Scientist: The target is a bacterial DUF2591 domain-containing protein: MPWTIENALNDDAIERTEETPTGYSFWLKGIPTEIRVVLAVNPTNCGFNFYLSHYIHTPTQAGKYCPSRPWGDYEAYALHLAVTAITQHYKEAITAGHKPNENWLIANQNSI

The starting binder is an antibody Fv: VH: QVQLQQSGTELKKPGASVKISCKATGYTFTEYTMEWIKQRPGHGLEWIGEIILLIGLINYNENFKGKATFTANTSSNTVYMQLSSLTSEDSAVYYCARTQTLRFLKYWGQGTLVTVSA VL: DIVMTQSQKFMSTSVGDRVSVTCKASQNVYNSLAWYQEKPGQSPKTLIYSATKRASGVPDRFTGSASGTDFTLTITNVQSEDLAEYFCQQLSGAPFTFGGGTKLEIK

Structure prediction before any mutation:
Amino acid sequence: MPWTIENALNDDAIERTEETPTGYSFWLKGIPTEIRVVLAVNPTNCGFNFYLSHYIHTPTQAGKYCPSRPWGDYEAYALHLAVTAITQHYKEAITAGHKPNENWLIANQNSI
Amino acid sequence: QVQLQQSGTELKKPGASVKISCKATGYTFTEYTMEWIKQRPGHGLEWIGEIILLIGLINYNENFKGKATFTANTSSNTVYMQLSSLTSEDSAVYYCARTQTLRFLKYWGQGTLVTVSA
Amino acid sequence: DIVMTQSQKFMSTSVGDRVSVTCKASQNVYNSLAWYQEKPGQSPKTLIYSATKRASGVPDRFTGSASGTDFTLTITNVQSEDLAEYFCQQLSGAPFTFGGGTKLEIK
């Protein structure tokens, strides 16, 4: 079943979402920081790149997670990959007993 | 009220270049993507490319690489398209258009007629 | 490039009729498809986005539908002001290609 925008944003870690002119914003439960996703076509492979306003670094990570392939074959899949690049690590920290902390989100100096 | 005001009609000779402006008002300029569209009678509409102002990214249609060059001036809320080495095939109406989301072109400029003749 | 085909270049209809303009994509475009109306002497105007969603201010007699790679713009109760050329555009992958257009004439 291919990803949809709705399914990509339907993640247990997300408190709310918002459509933006260039993509989507979402907020993690317990963290007031806006996380922005910009989606732009990838001219090399006909897919979509994603650009994140923040990277995540929780206590259960050795360092911040930087996606190695920040793109997907179509818009909703690229969005799904962007969302899970954040929520996967958030959930691991919550499962390990850590309380949500806005210091987990590190602003991307060279992006939005 | 969103408005896209383009520069006026251009009459050019083959081999010249032209620079078309598109001044945006009524919204936060850097938050939106600007697209450029070519319309020739009998050839329909062609997507030339886009400038994603928020992240400073420019995507060109392969058919227009080397022909079209996009720039922007964020202090004047204006995007520009330069067309180089003009030929009669470049005679067209050129539109700037602002996206609403990634899914459609909601606001269109009034168009700029470029005529290339000897 | 994704080819968008509007097989009928001209269509003729009468006020009050129902007409359908078709558009076929050469591959899956994931319903990232828009319909535009261009009246003589005017800039294009967006009618439909995401294949089926009506843009703000567009009368509900304009509807979009999709079946796989086949897309349809349906105009019910055609009015004289619907005299225009109608274009589809896919927005799934660059270059964002347009259909060749369909000119609708009203008798």

With each chain numbered sequentially, where do they meet?

Colleague: Every structure and outcome here is computed from models of the complex, and none is measured. VH I52, I55 and N59, along with VL A94 and F96, cover a largely nonpolar patch on the target's strands, made of V38, A40, V41 and Y51. VH Y32 and VL Y30 rest on the target's loop residues P21 and Y74, respectively. Salt bridges join VH E31 to target R36 and VH R103 to target E75.

Scientist: The first round pairs VH Y32V in CDR-H1 with VH N59H in CDR-H2. Would that give me a better binder?

Colleague: No, a far worse one is predicted. VH Y32 lies against target P21 and VH N59 against target V41, but the variant has no reliable placement. Losing the ring against the proline may matter, though the two changes can't be separated. The starting design remains the parent sequence, the best so far, on which the next round builds.

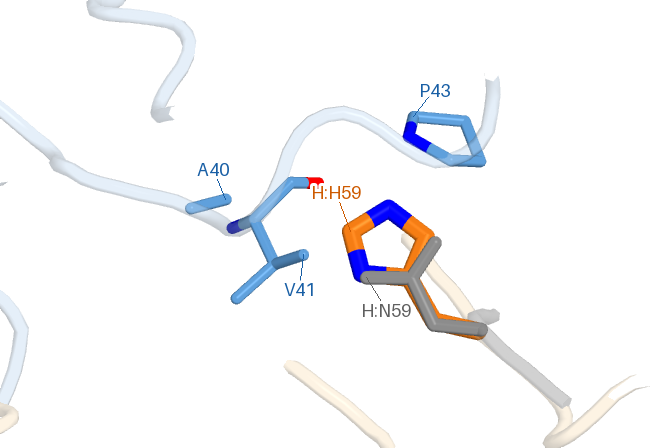
VH N59H near target A40, V41 and P43, with the old side chain gray, the new one orange and target residues blue. Here and below, any dashes link polar atoms that lie close in one sampled model; some don't hold up in repeat predictions, and the text doesn't count them.

Scientist: Is a variant with VH T99V and T101P in CDR-H3, plus VL K53R in CDR-L2, a stronger binder?

Colleague: No, it's predicted to be weaker, so the parent sequence stays. VH T99 grazes target P21, VH T101 rests on target E19, and VL K53 has no consistent partner. The variant's position is too uncertain to show what replaces those contacts.

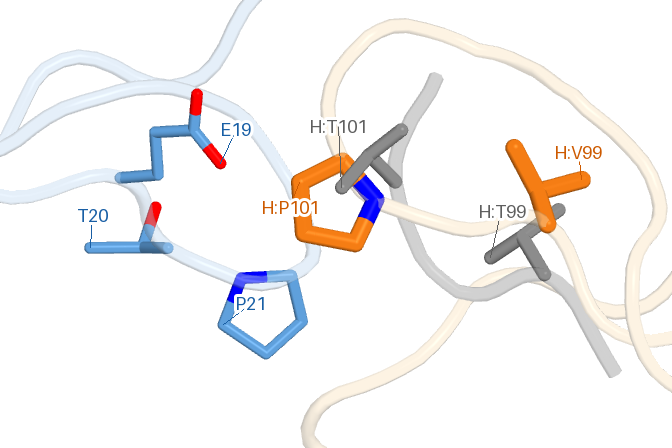
VH T101P and T99V beside target E19, T20 and P21.

Scientist: What do just VH T101P and VL K53R do to affinity?

Colleague: Predicted affinity decreases, and neither is kept. Again the complex is uncertain, so VH T99V isn't needed for the setback. Proline restricts the backbone and might disturb this version of CDR-H3 near target E19, but it isn't tested alone.

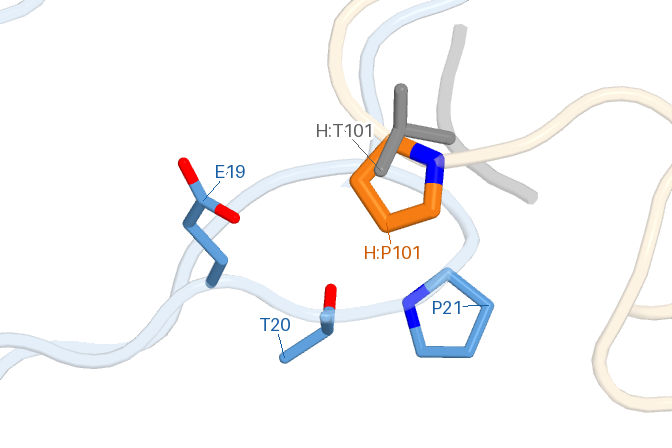
VH T101P beside target E19, T20 and P21.

Scientist: Tell me whether VH L102S in CDR-H3, with VL L91A in CDR-L3, improves affinity.

Colleague: Yes, modelled affinity improves, and both enter the parent sequence. VH L102 only brushes target E75, whereas serine hydrogen-bonds to it. A hydroxyl plausibly suits that acidic helix residue better than a greasy side chain does. VL position 91 skims target F48 before and after, and its share of the gain is unknown.

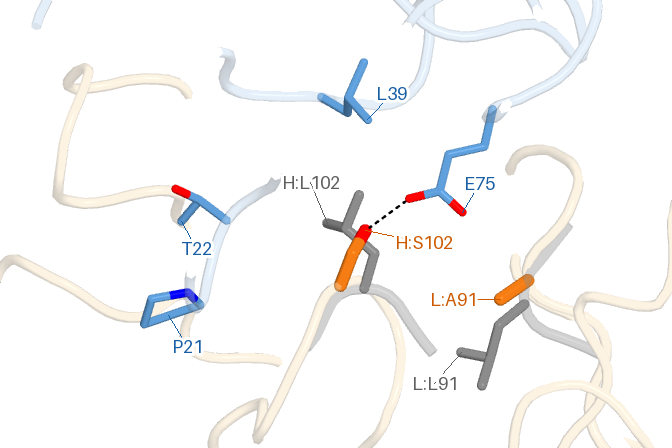
VH L102S and VL L91A with target P21, T22, L39 and E75.

Scientist: Is binding lower or higher after VL A91K?

Colleague: Neither; it's predicted to be essentially the same, so alanine stays. Lysine also hardly reaches target F48, which suggests this side chain contributes little directly. Elsewhere VH R103 gains contact with target T22 and a salt bridge to target E75, without a net benefit.

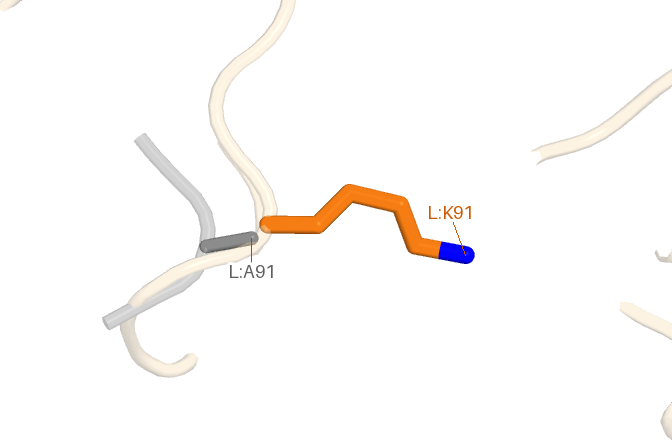
VL A91K, with no target residue near enough to draw.

Scientist: Quick check on VL Y30F in CDR-L1 with VL A94I in CDR-L3: gain, loss or wash?

Colleague: A predicted loss, and both are dropped. VL F30 still meets target Y74, and VL I94 keeps target V41 while reaching P43. VH T101 and R103 even gain polar links to target E19 and E75. However, VH I52 comes off target A40 and VH L57 off target Y51, so the changes may shift CDR-H2 away from the nonpolar patch.

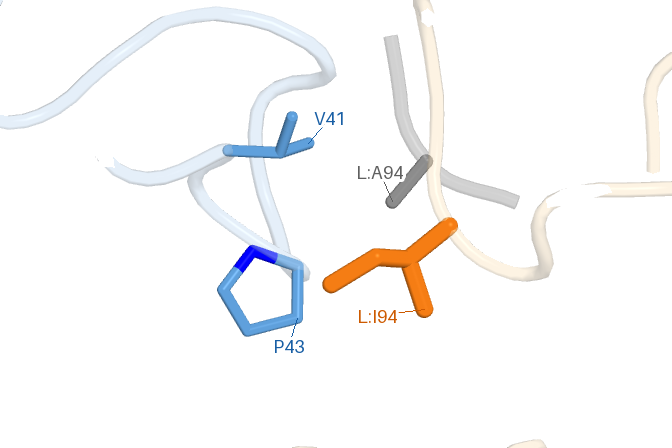
VL A94I next to target V41 and P43.

Scientist: Would ordering VH L57F, in CDR-H2, give me a better binder than I have now?

Colleague: No, the prediction is a worse binder, so leucine stays. It sits against target Y51, and with phenylalanine no dependable arrangement emerges. The larger, rigid ring may simply not fit there.

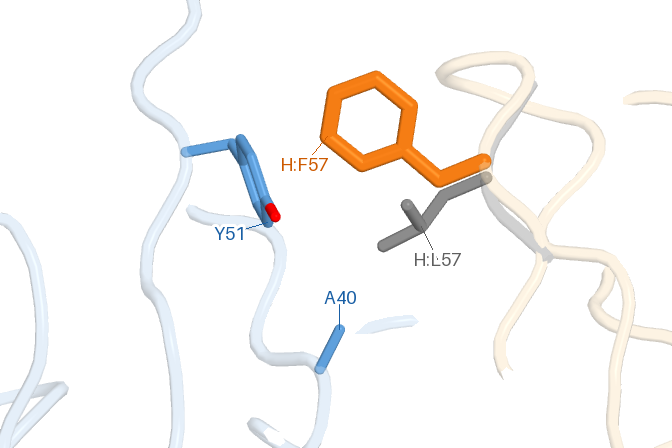
VH L57F near target A40 and Y51.

Scientist: Does combining VH I55L and N59L in CDR-H2 with VH Q100I in CDR-H3 make a stronger binder?

Colleague: No, it's modelled as far weaker, and none carries forward. In the parent sequence VH I55 covers target V38 and Y51, VH N59 meets target V41, and VH Q100 grazes target P21. The variant can't be placed with confidence, so no single cause stands out.

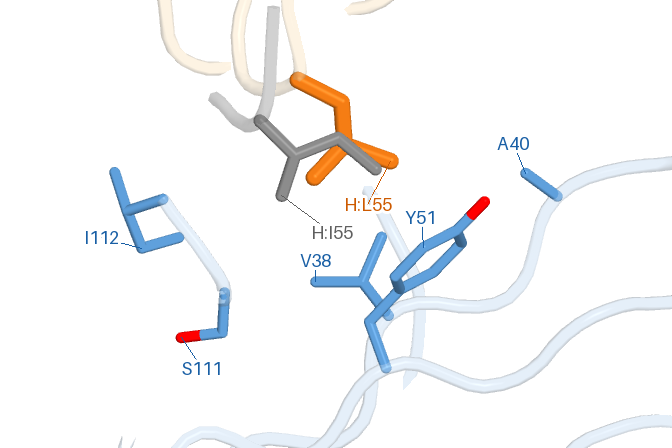
VH I55L among target V38, A40, Y51, S111 and I112.

Scientist: Evaluate VH I52V, in CDR-H2, together with VL Y30F and A94T.

Colleague: Computed affinity decreases sharply, and the parent sequence stands. The original residues contact target A40, Y74 and V41, respectively, and the variant has no trustworthy placement. Trimming two side chains while putting a hydroxyl beside a valine may weaken several contacts at once.

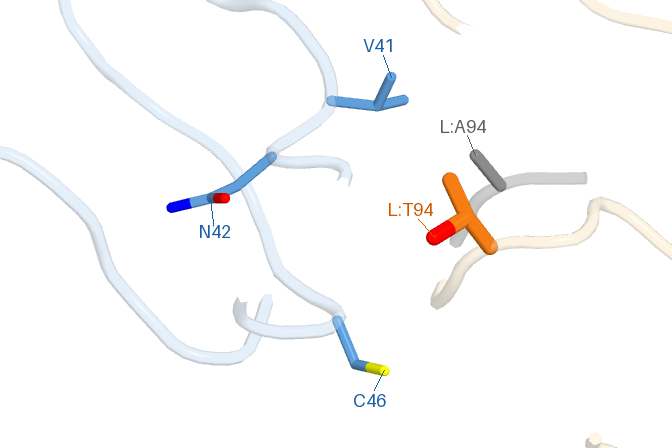
VL A94T near target V41, N42 and C46.

Scientist: Does affinity improve with VH L54F in CDR-H2, plus VL Y30W and A91I?

Colleague: No, predicted affinity drops, so these are set aside. VH L54 only skims target T22, R36 and V38, while phenylalanine presses against target R36, V38 and I112. VL W30 keeps target Y74, VL I91 stays marginal at target F48, and VH R103 gains the bridge to target E75. These fuller contacts don't explain the drop.

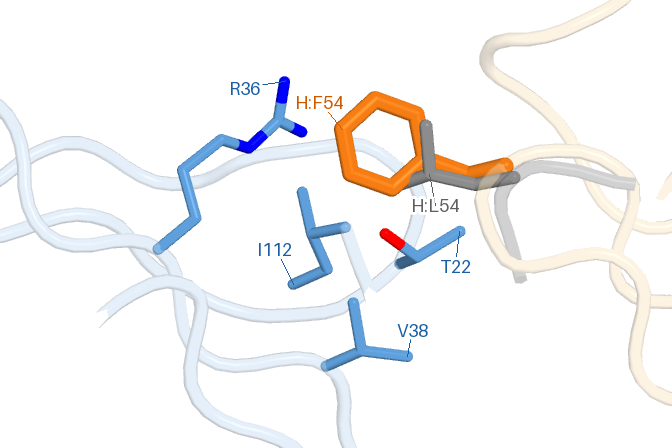
VH L54F among target T22, R36, V38 and I112.

Scientist: Is binding lower or higher after VH T101P and F104R, both in CDR-H3?

Colleague: Higher in the prediction, and both join the parent sequence. VH F104 has no lasting contact, but arginine forms a salt bridge with target E19. VH P101 keeps threonine's contact with E19 and also nestles against target P21, G23 and Y24. VH S102 gains a backbone hydrogen bond to target E75, and VL K53 pairs with target E6. Meanwhile VH E31 trades target R36 for P21, VH I55 leaves target V38, and VH L57 leaves target Y51.

The same proline appears in two losing rounds, so its value probably depends on its neighbors, perhaps the new arginine or the serine now beside it.

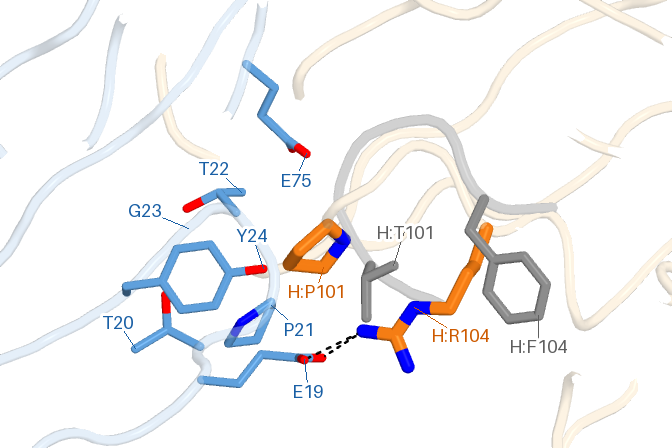
VH T101P and F104R near target E19, P21, G23, Y24 and E75, with the old binder overlaid on the new pose.

Scientist: And VL K53R by itself: gain, loss or wash?

Colleague: A predicted wash, so the parent sequence keeps lysine. Either side chain forms a salt bridge with E6 on a target helix, and either positive group seems to serve.

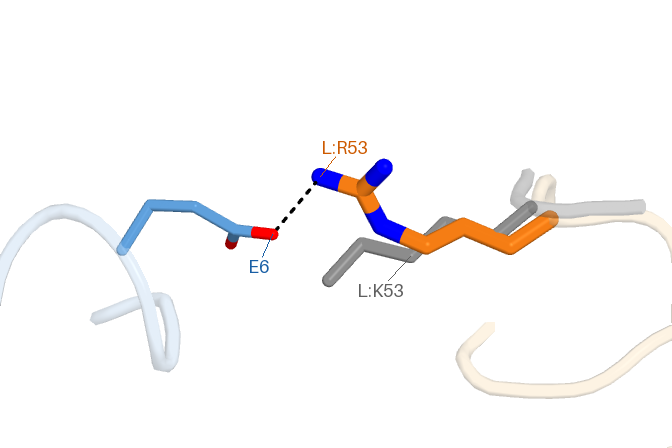
VL K53R beside target E6.

Scientist: Would VH I52L give me a better binder?

Colleague: Yes, a better binder is predicted, and it becomes the parent sequence. Isoleucine scarcely reaches target A40, whereas leucine settles against target T22. The two are equal in size, so moving the branch farther from the backbone probably improves the fit to that target loop.

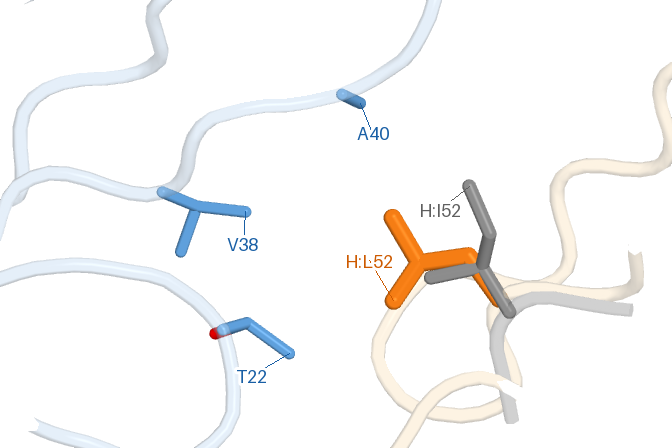
VH I52L near target T22, V38 and A40.

Scientist: Is the variant with VH T33V in CDR-H1, VH R104I and VL K53R stronger?

Colleague: No, it's expected to be weaker and isn't kept. Uncharged VH I104 loses the salt bridge to target E19, and VH V33 loses threonine's faint touch on target T22. VH L54 also leaves T22, and VH S102 loses a hydrogen bond to target E75. VL R53 still pairs with target E6. The missing charge is a likely cause, though VH T33V may contribute.

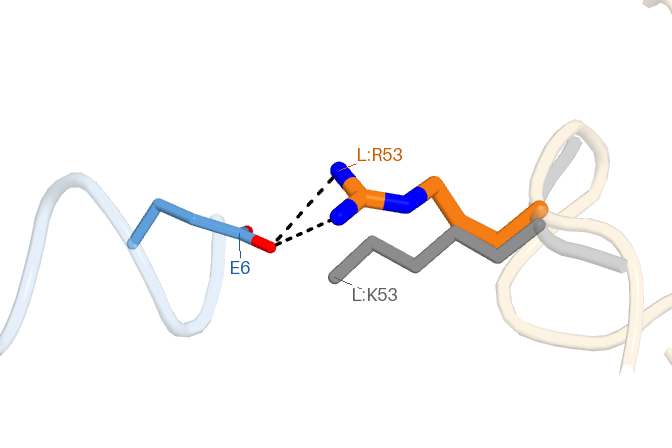
VL K53R with target E6.

Scientist: Evaluate the effect of VL Y30L on affinity.

Colleague: Predicted affinity decreases greatly, so tyrosine stays. It lies against target P2 and Y74, and the leucine variant finds no convincing position. A flat aromatic ring plausibly suits those two rings better than a branched aliphatic group.

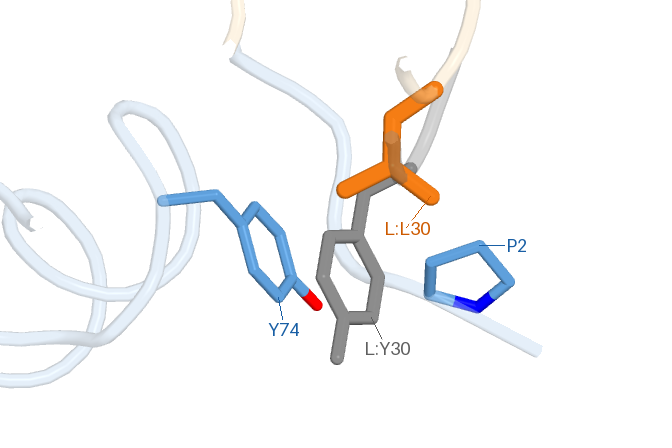
VL Y30L beside target P2 and Y74.

Scientist: Tell me whether VH L54I with VH N59G improves affinity.

Colleague: No, computed affinity drops, and neither is adopted. VH position 54 moves from target T22 to I112, glycine gives up asparagine's contact with target V41, and VH S102 loses a hydrogen bond to target E75. Glycine may leave a gap or loosen CDR-H2, but its effect isn't isolated.

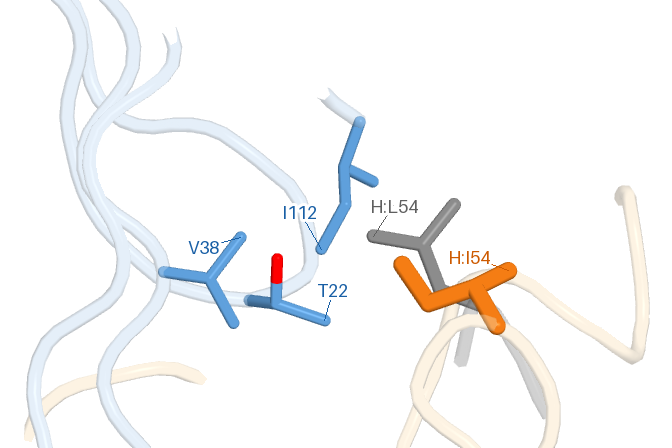
VH L54I near target T22, V38 and I112.

Scientist: Is binding lower or higher after VH N59S, VH T99V and VL K53R?

Colleague: Higher, by prediction, and all three enter the parent sequence. VH S59 touches target V41 more lightly than asparagine, VH position 99 still grazes target P21, and VL R53 keeps the bridge to target E6. VH S102 loses a hydrogen bond to target E75, though the backbone one remains. The contacts don't account for this gain.

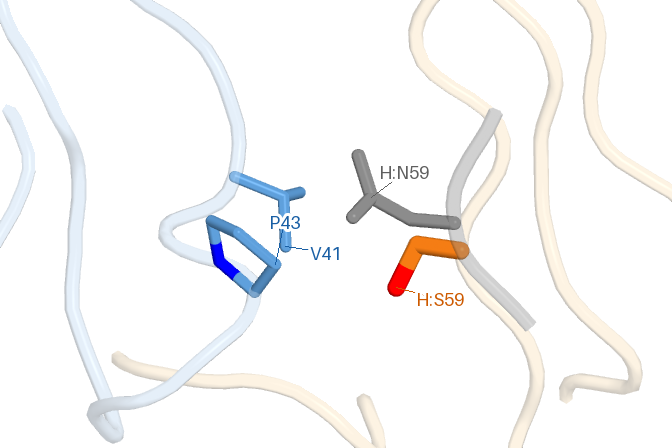
VH N59S next to target V41 and P43.

Scientist: Quick check on VL Y30N: gain, loss or wash?

Colleague: A predicted loss, so tyrosine is retained. Asparagine still contacts target P2 and Y74, but presumably offers them less surface than the ring does.

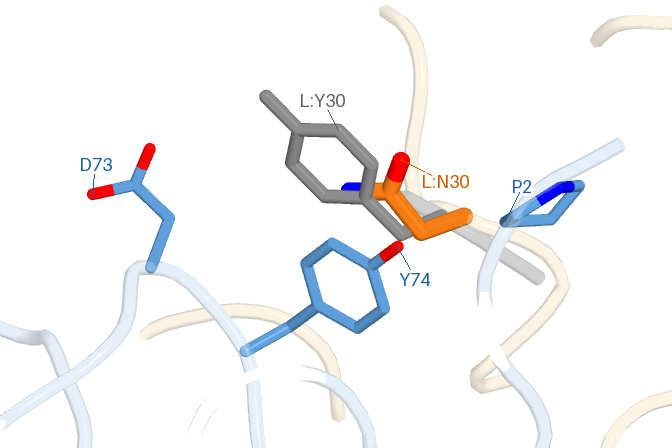
VL Y30N near target P2, D73 and Y74.

Scientist: Which design comes out best overall?

Colleague: The one carrying VH I52L, N59S, T99V, T101P, L102S and F104R, with VL K53R and L91A. It is predicted to bind far better than the start, with a confidently modelled interface: VH: QVQLQQSGTELKKPGASVKISCKATGYTFTEYTMEWIKQRPGHGLEWIGEILLLIGLISYNENFKGKATFTANTSSNTVYMQLSSLTSEDSAVYYCARVQPSRRLKYWGQGTLVTVSA VL: DIVMTQSQKFMSTSVGDRVSVTCKASQNVYNSLAWYQEKPGQSPKTLIYSATRRASGVPDRFTGSASGTDFTLTITNVQSEDLAEYFCQQASGAPFTFGGGTKLEIK

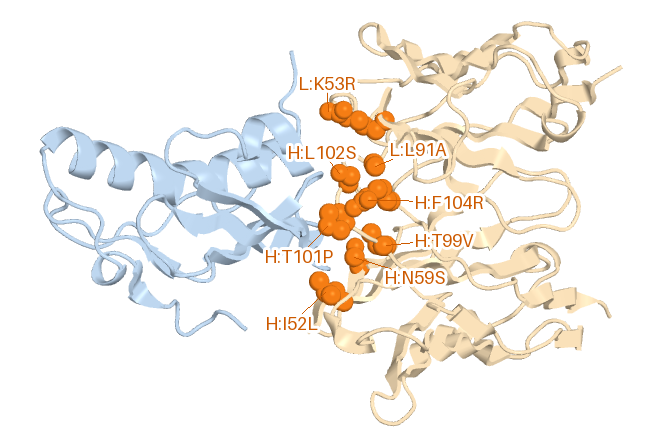
The whole final complex, with the target pale blue, the binder pale orange and side chains that differ from the start as orange spheres.

Scientist: So what does this target want from a binder?

Colleague: The predictions favor positive or polar partners for its glutamates: arginine at VH 104 for target E19, lysine or arginine at VL 53 for target E6, and serine at VH 102 beside target E75. They also favor a close fit around the target's P21 to G23 loop, supplied by VH E31, Y32, L52 and P101, with that proline succeeding only alongside VH S102 and R104. Tyrosine is preferred at VL 30, against target P2 and Y74. Nonpolar contacts complete the interface, with VH L54 on target I112, VH I55 on target Y51, and VL F96 on target V41 and F48.

The predictions argue against leucine or asparagine at VL 30 and phenylalanine at VH 57. Less certainly, because those changes come in groups, they disfavor replacing VL A94, removing the charge at VH 104, and putting histidine, leucine or glycine at VH 59. Overall they favor matched shape and charge over added bulk.